# Mutations in an antibody Fv designed against a bacterial ribosome-associated protein

Target, a bacterial ribosome-associated protein (residues unprefixed): MSEFTLNSGDEYIELYKVLKAEGMTSAGAEAKHAIAEGLVLVNNEVETRKRKKLLPGDLVSFNGETVKIVAAQ

Starting Fv (heavy chain H: and light chain L:, each numbered sequentially): VH: QVQLVQSGAEVKKPGASVKVSCKASGYTFTYYDIEWVRQAPRQGLEWMGEIDPSRGDTRLNQKFKDRVTMTRDTSTSTVYMELSSLRSEDTAVYYCARLRPVKGLDYWGQGTLVTVSS VL: DIVMTQTPLSLSVTPGQPASISCRSSQSLVEDDGDSDLYWYLHKPGQPPQLLIYEASNRASGVPDRFSGSGSGTDFTLKISRVEAEDVGVYYCMQATQYPLTFGGGTKVEIK

Here is the predicted structure of the unmutated complex.
Amino acid sequence: MSEFTLNSGDEYIELYKVLKAEGMTSAGAEAKHAIAEGLVLVNNEVETRKRKKLLPGDLVSFNGETVKIVAAQ
Amino acid sequence: QVQLVQSGAEVKKPGASVKVSCKASGYTFTYYDIEWVRQAPRQGLEWMGEIDPSRGDTRLNQKFKDRVTMTRDTSTSTVYMELSSLRSEDTAVYYCARLRPVKGLDYWGQGTLVTVSS
Amino acid sequence: DIVMTQTPLSLSVTPGQPASISCRSSQSLVEDDGDSDLYWYLHKPGQPPQLLIYEASNRASGVPDRFSGSGSGTDFTLKISRVEAEDVGVYYCMQATQYPLTFGGGTKVEIK
């Protein structure tokens, strides 16, 4: 399970940006579509809102990969 | 069928607060954000903010500077918008609307008229 | 904040004639995916607003095909190929590219 560290000063990150930043999708269009089609899980439940706020401790799953959101230092 | 049913009209004096409710039915309440939009007489539509019912997070229009609070009660599938320190220019119809990802504001409440008069 | 500017402010249209409404944003609405998060709503008196067009050019369910949206970036157009009596109301564009969500000032469409 990979970790995504929030940028310093950020309280959250939007779901589609995590998919892009972690390379779980190759482009923003792919991230938006995967989310809208119900292929992405947040905390083991389907999430269809591409701008869903993700907080430290949240889990994002797509294509058998899972990323945990972690706070900045 | 999806429905958003709002509380009834209110008359308030300047300086008071108003709390409008919006009860959702016909879909899974926590799956979609609820937006609040108002329209003052002879004016356009103005977005006030949104709430994610699953966790209660909000995004608020800074124009309202802490005068607006949005909450929800998952046990009754209801969201609330409270506007404090009311002014005459807050006289408006207040709508709640469901945000469907990609598709936009697809279902709207019937609107709640709030009249602020001295 | 992204400012949305609609023109004209009002239209008076002979039934059966076309109508065209312009919406311009103060900055680009194009997302990484090439879509513009631009929406069109019709607000009829006594009713809540209803969605007509999503993502600049897609008709919402149940919306007649005489309505079409076009444009990208900062310049968007809603066209009604043949205006009917039921099309009367105020049309609003809205952007959802960034918070706060913002609406255009509205275009009132009337039958003359």
């Amino acid at each position: 399970m990979s970790e995504f560290t929030l940028n310093s000063g950020d309280e959250y990150i939007e779901l589609y940006k995590v998919l892009k930043a972690e390379g779980m999708t190759s482009a923003g269009a792919e991230a938006k579509h995967a989310i809208a089609e119900g292929l992405v899980l947040v905390n083991n439940e389907v999430e269809t809102r591409k701008r869903k706020k993700l907080l430290p401790g949240d889990l994002v799953s797509f294509n058998g990969e899972t990323v945990k959101i972690v706070a900045a230092q | 069928q999806v429905q958003l049913v709002q509380s009834g009209a209110e008359v308030k004096k300047p300086g008071a607060s108003v709390k409008v409710s919006c009860k959702a039915s016909g879909y899974t309440f926590t799956y979609y954000d609820i937006e609040w939009v108002r329209q003052a007489p002879r004016q356009g539509l103005e977005w006030m903010g949104e709430i994610d019912p699953s966790r209660g997070d909000t995004r608020l229009n800074q124009k309202f500077k802490d005068r607006v609070t949005m909450t929800r009660d998952t046990s009754t599938s209801t969201v609330y918008m409270e506007l404090s320190s009311l002014r005459s220019e807050d006289t408006a119809v207040y709508y709640c609307a469901r945000l469907r990802p990609v598709k936009g504001l697809d279902y709207w409440g019937q609107g709640t008229l709030v009249t602020v008069s001295s | 904040d992204i400012v949305m500017t609609q023109t004209p402010l009002s239209l008076s249209v002979t039934p059966g004639q076309p109508a065209s409404i312009s919406c311009r944003s103060s900055q680009s609405l194009v997302e990484d995916d090439g879509d513009s998060d631009l929406y069109w709503y019709l607000h009829k008196p006594g009713q809540p607003p209803q969605l007509l067009i999503y993502e600049a050019s897609n008709r919402a369910s149940g919306v007649p095909d005489r309505f079409s949206g076009s444009g990208s970036g900062t310049d968007f157009t809603l066209k009604i190929s043949r205006v009917e009596a039921e099309d009367v109301g105020v049309y609003y564009c809205m952007q959802a590219t960034q918070y706060p969500l913002t609406f255009g000032g509205g275009t009132k469409v009337e039958i003359k």

All structures and binding changes are a model's predictions, not measurements.

## Trial 1: H:D33Y and H:D57S

For binding the target, H:D33Y with H:D57S is predicted to be strongly detrimental relative to the starting design, the first parent. In the parent, H:D33 in CDR-H1 forms a salt bridge with target R49, while H:D57 in CDR-H2 only grazes K53. The variant cannot be placed reliably on the target. Losing the charge pair with R49 is the likelier cause, although neither mutation is tested alone.

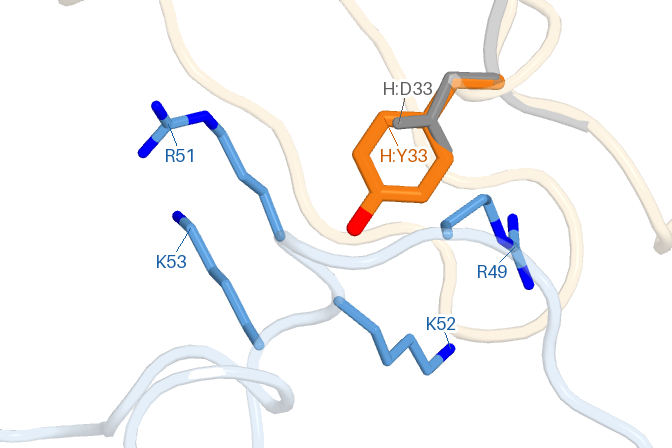
H:D33Y, overlaid on the parent's pose near R49, R51, K52 and K53, with the old side chain gray, the new one orange and target residues blue. These views use one predicted model apiece and draw its polar contacts as dashes; the description keeps to bonds found in a majority of the models.

## Trial 2: H:P101W and L:D37R

Our model estimates that H:P101W with L:D37R greatly diminishes binding. H:P101 in CDR-H3 rests against T48 and R49 in the parent, and L:D37 in CDR-L1 pairs with K50. No dependable binding mode emerges for the variant. Arginine may repel K50, tryptophan may be too bulky, or both.

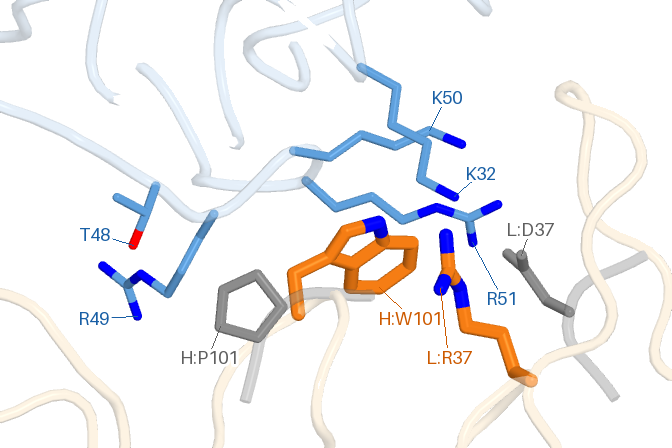
H:P101W and L:D37R with target K32, T48, R49, K50 and R51.

## Trial 3: H:P53A and L:D32E

The predicted affinity conferred by H:P53A with L:D32E trails that of the parent. In CDR-L1, the longer L:E32 keeps the aspartate's salt bridge to K20. In CDR-H2, alanine loses the proline's marginal contact with R49. These small differences do not explain the decline, though proline's rigidity may help shape its loop.

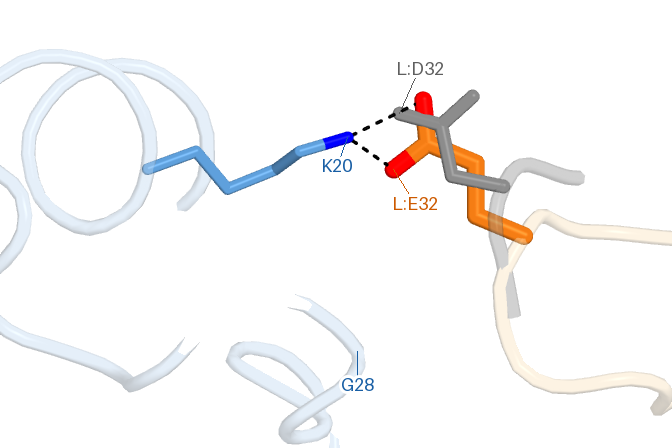
L:D32E beside target K20 and G28.

## Trial 4: L:E31R

As far as modelled binding goes, L:E31R is highly detrimental. The parent's CDR-L1 glutamate forms salt bridges with K50 and R51, whereas the variant has no trustworthy placement. Putting a positive charge beside these basic residues apparently costs more than this parent can absorb.

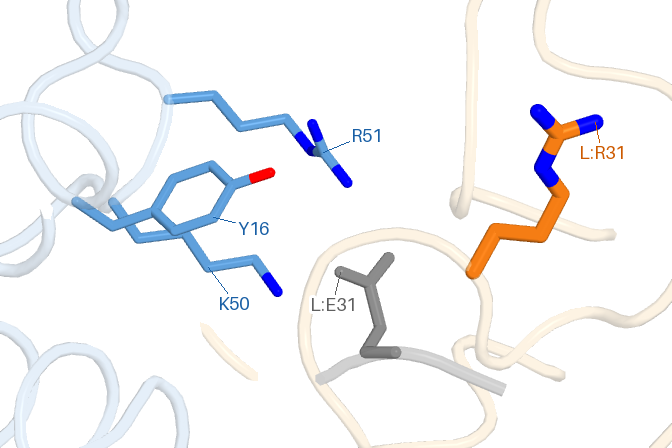
L:E31R, overlaid on the parent's pose near target Y16, K50 and R51.

## Trial 5: H:Y31R and L:G34D

The model estimates that H:Y31R with L:G34D boosts binding, and this variant becomes the parent. In CDR-H1, arginine retains the tyrosine's hydrogen bond to R49, which is made through the backbone. In CDR-L1, L:D34 brushes A29, where glycine has no steady contact. An added acid may suit this lysine-rich region, but the contacts do not clearly explain the gain, and neither mutation can be credited alone.

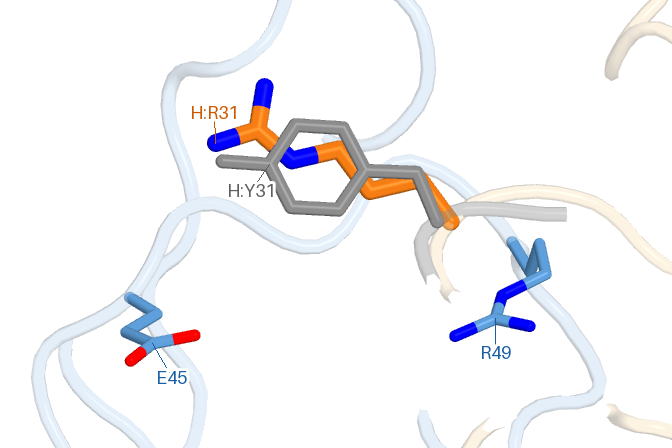
H:Y31R with target E45 and R49.

## Trial 6: H:R59Y

The computed affinity with H:R59Y falls far below that of the parent. H:R59 in CDR-H2 forms a salt bridge with E14, hydrogen-bonds to the R51 backbone and lies against K53 despite their like charges. With tyrosine, the model finds no convincing complex. A neutral ring cannot replace the charge pair with E14, which probably contributes to the loss.

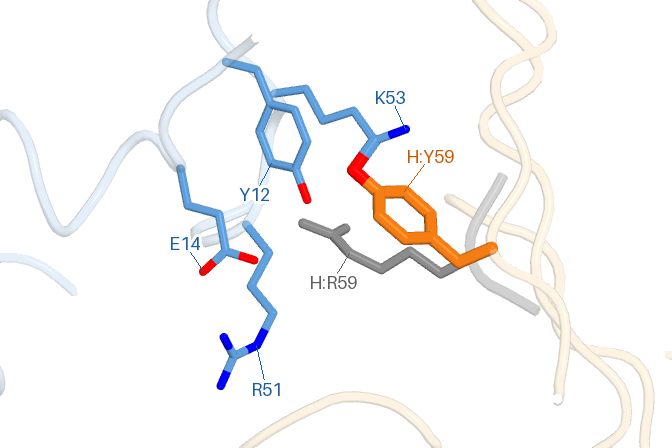
H:R59Y among target Y12, E14, R51 and K53.

## Trial 7: L:D33M

In terms of predicted binding, L:D33M is roughly neutral, and the parent stands. This CDR-L1 aspartate pairs with K50 in the parent, while methionine only skims A29. Nearby, L:D35 loses its hydrogen bond to target H33, and L:D34 gains packing against K32. The loop's other acids may make this particular charge dispensable.

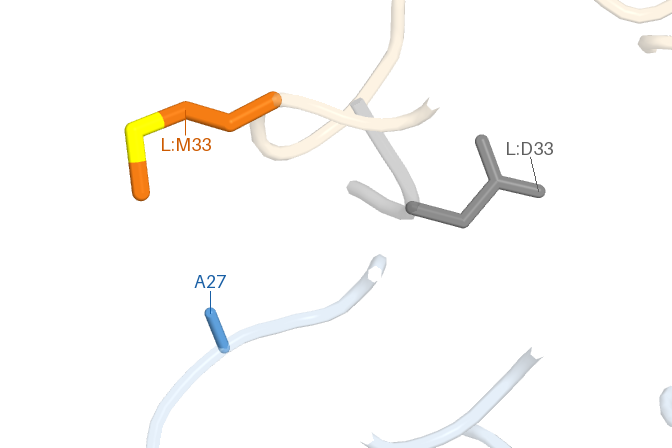
L:D33M near target A27, with the parent overlaid on the variant's pose.

## Trial 8: H:R59W and L:D35K

By the model's estimate, H:R59W with L:D35K sharply weakens binding. In the parent, H:R59 engages E14, R51 and K53, while L:D35 in CDR-L1 pairs with K32 and hydrogen-bonds to target H33. The variant's position on the target is uncertain. Either mutation could be responsible, since tryptophan removes the charge facing E14 and lysine brings a like charge toward K32.

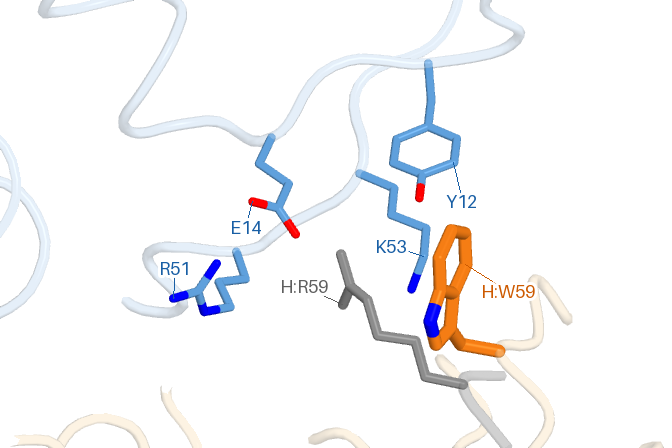
H:R59W with target Y12, E14, R51 and K53.

## Trial 9: H:P101L and H:V102W

The affinity expected from H:P101L with H:V102W is lower than the parent's. In CDR-H3, leucine exchanges the proline's contacts with T48 and R49 for K32, I35, A36 and K50. Tryptophan keeps the valine's contact with K32 and also reaches target H33, which loses its hydrogen bond to L:D35. The added bulk may disturb the neighboring light-chain loop, but this trial does not separate the two mutations.

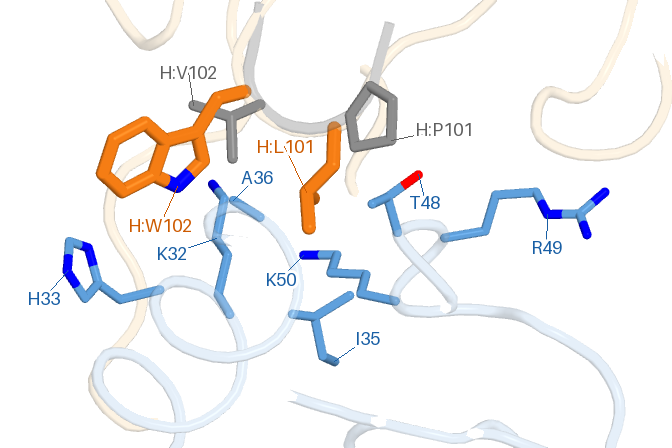
H:P101L and H:V102W with target K32, H33, I35, A36, T48, R49 and K50.

## Trial 10: H:R31Q and L:T97Q

For target binding, H:R31Q with L:T97Q is predicted to be about neutral, and neither is kept. H:Q31 in CDR-H1 preserves the backbone hydrogen bond to R49, and L:Q97 in CDR-L3 preserves the one to R51. Main-chain bonds need no particular side chain, which plausibly explains the tolerance.

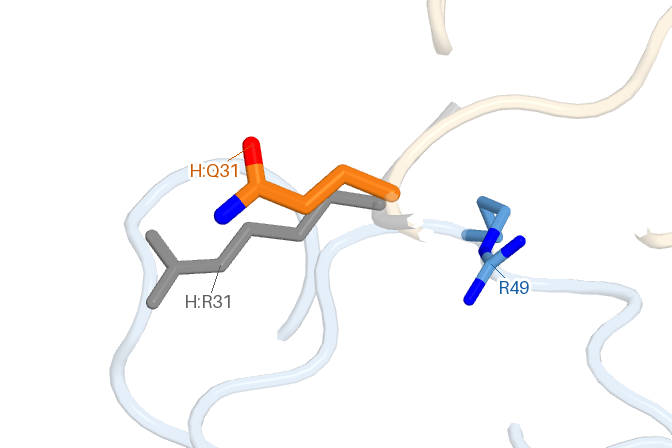
H:R31Q beside target R49.

## Trial 11: H:S54Q and H:R59Y

Our model estimates that H:S54Q with H:R59Y severely reduces binding. In the parent's CDR-H2, H:S54 hydrogen-bonds to K52 and H:R59 links E14 with the R51 backbone. The variant yields no reliable complex. Because H:R59Y alone has a similar effect on this parent, it suffices to explain the result, leaving the effect of H:S54Q unknown.

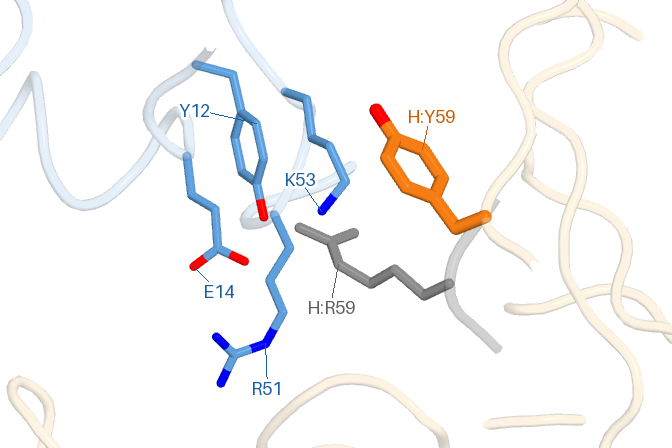
H:R59Y near target Y12, E14, R51 and K53.

## Trial 12: H:D52Y and H:R59Q

The modelled affinity conferred by H:D52Y with H:R59Q lags far behind the parent's. These CDR-H2 mutations remove both the acid that bridges R49 and K52 and the base that pairs with E14, and the variant cannot be positioned with confidence. Glutamine can donate hydrogen bonds but, like tyrosine and tryptophan, lacks arginine's charge. Lost salt bridges at either position could account for the drop.

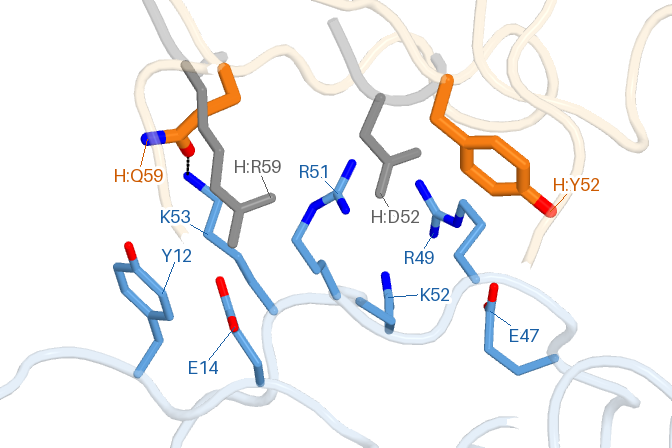
H:D52Y and H:R59Q with target residues including E14, R49, R51, K52 and K53.

## Trial 13: L:D37E and L:A56V

As far as predicted binding goes, L:D37E with L:A56V is beneficial, and both are carried forward. In CDR-L1, L:D37 pairs with K32 and K50 in the parent, whereas the longer glutamate pairs only with K50. Neither alanine nor valine at L:56 in CDR-L2 touches the target steadily. The contacts do not explain the gain, which might reflect better salt-bridge geometry or firmer packing within the antibody.

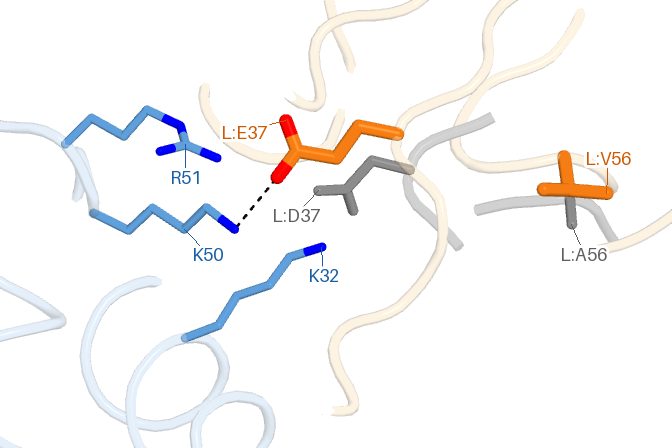
L:D37E and L:A56V with target K32, K50 and R51.

## Trial 14: H:P101L

The model predicts that H:P101L strengthens binding, making this variant the parent. Proline lies against the target loop at T48 and R49, while leucine reaches K50 and the helix bearing K32, I35 and A36. Its branched hydrocarbon likely suits the nonpolar residues and lysine stems there. This points to H:V102W as the liability in trial 9, although the parents differ.

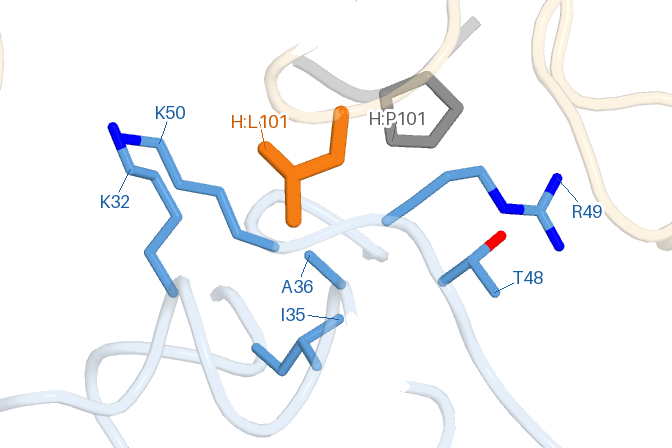
H:P101L with target K32, I35, A36, T48, R49 and K50.

## Trial 15: L:E31R

The predicted affinity with L:E31R about equals that of the parent, which is retained. Glutamate hydrogen-bonds to Y16 and forms salt bridges with K50 and R51, while arginine makes no steady contact. The same mutation causes a large loss in trial 4, so its cost depends on the rest of the design. The mutations adopted since then may secure the interface enough to spare these contacts.

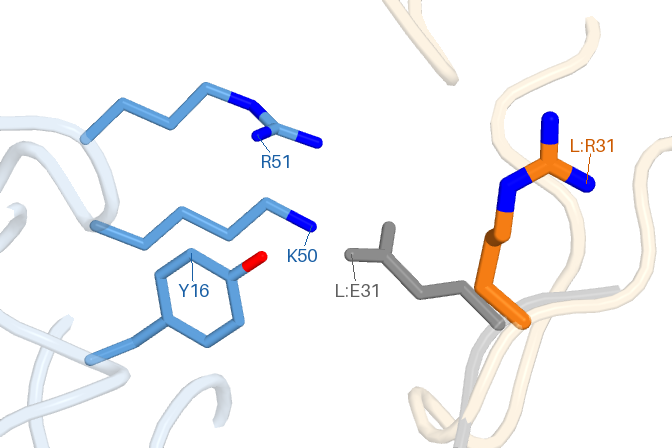
L:E31R with target Y16, K50 and R51.

## Trial 16: H:V102L

For binding the target, H:V102L is computed to be essentially neutral and is not adopted. The CDR-H3 valine only grazes K32 and A36, whereas leucine packs against both and against target H33. The extra contact brings no evident benefit, suggesting that a small aliphatic side chain is sufficient here.

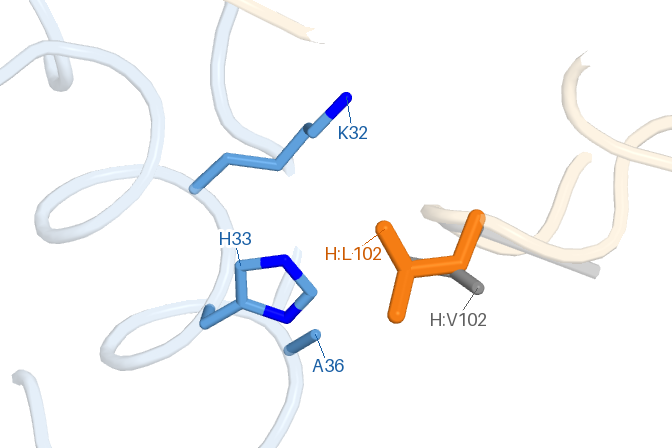
H:V102L beside target K32, H33 and A36.

## Best design

The best design is the trial 14 variant, which carries H:Y31R, H:P101L, L:G34D, L:D37E and L:A56V. It is predicted to bind far better than the starting Fv, and its interface is modelled with confidence.

Final sequence: VH: QVQLVQSGAEVKKPGASVKVSCKASGYTFTRYDIEWVRQAPRQGLEWMGEIDPSRGDTRLNQKFKDRVTMTRDTSTSTVYMELSSLRSEDTAVYYCARLRLVKGLDYWGQGTLVTVSS VL: DIVMTQTPLSLSVTPGQPASISCRSSQSLVEDDDDSELYWYLHKPGQPPQLLIYEVSNRASGVPDRFSGSGSGTDFTLKISRVEAEDVGVYYCMQATQYPLTFGGGTKVEIK

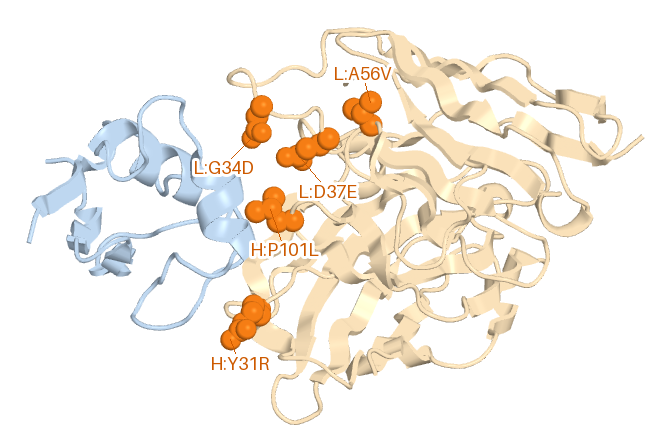
The final complex, with the target pale blue, the binder pale orange and side chains that differ from the start as orange spheres.

## What the target wants from a binder

The predictions favor acidic side chains around the target's basic loop and helices. H:D33 and H:D52 hold R49, with H:D52 and H:S54 engaging K52. On the light chain, L:D34, L:E37 and L:E55 surround K32, L:E37 also reaches K50, and L:D32 pairs with K20. The target's own acids are met by arginines, H:R59 at E14 and H:R55 at D58. Leucine is favored at H:101, against I35 and A36, while valine or leucine serves at H:102. Positions H:31 and L:97, which bond through the backbone, tolerate glutamine, and L:33 tolerates methionine.

The predictions disfavor replacing H:R59, since every variant lacking it fares far worse. Tyrosine at H:33 or H:52, basic residues at L:35 or L:37, tryptophan at H:101 or H:102, and H:P53A with L:D32E are also best avoided, although that evidence comes from paired mutations. Glutamate remains the safer choice at L:31, facing K50 and R51, because arginine is tolerated there only in the improved design.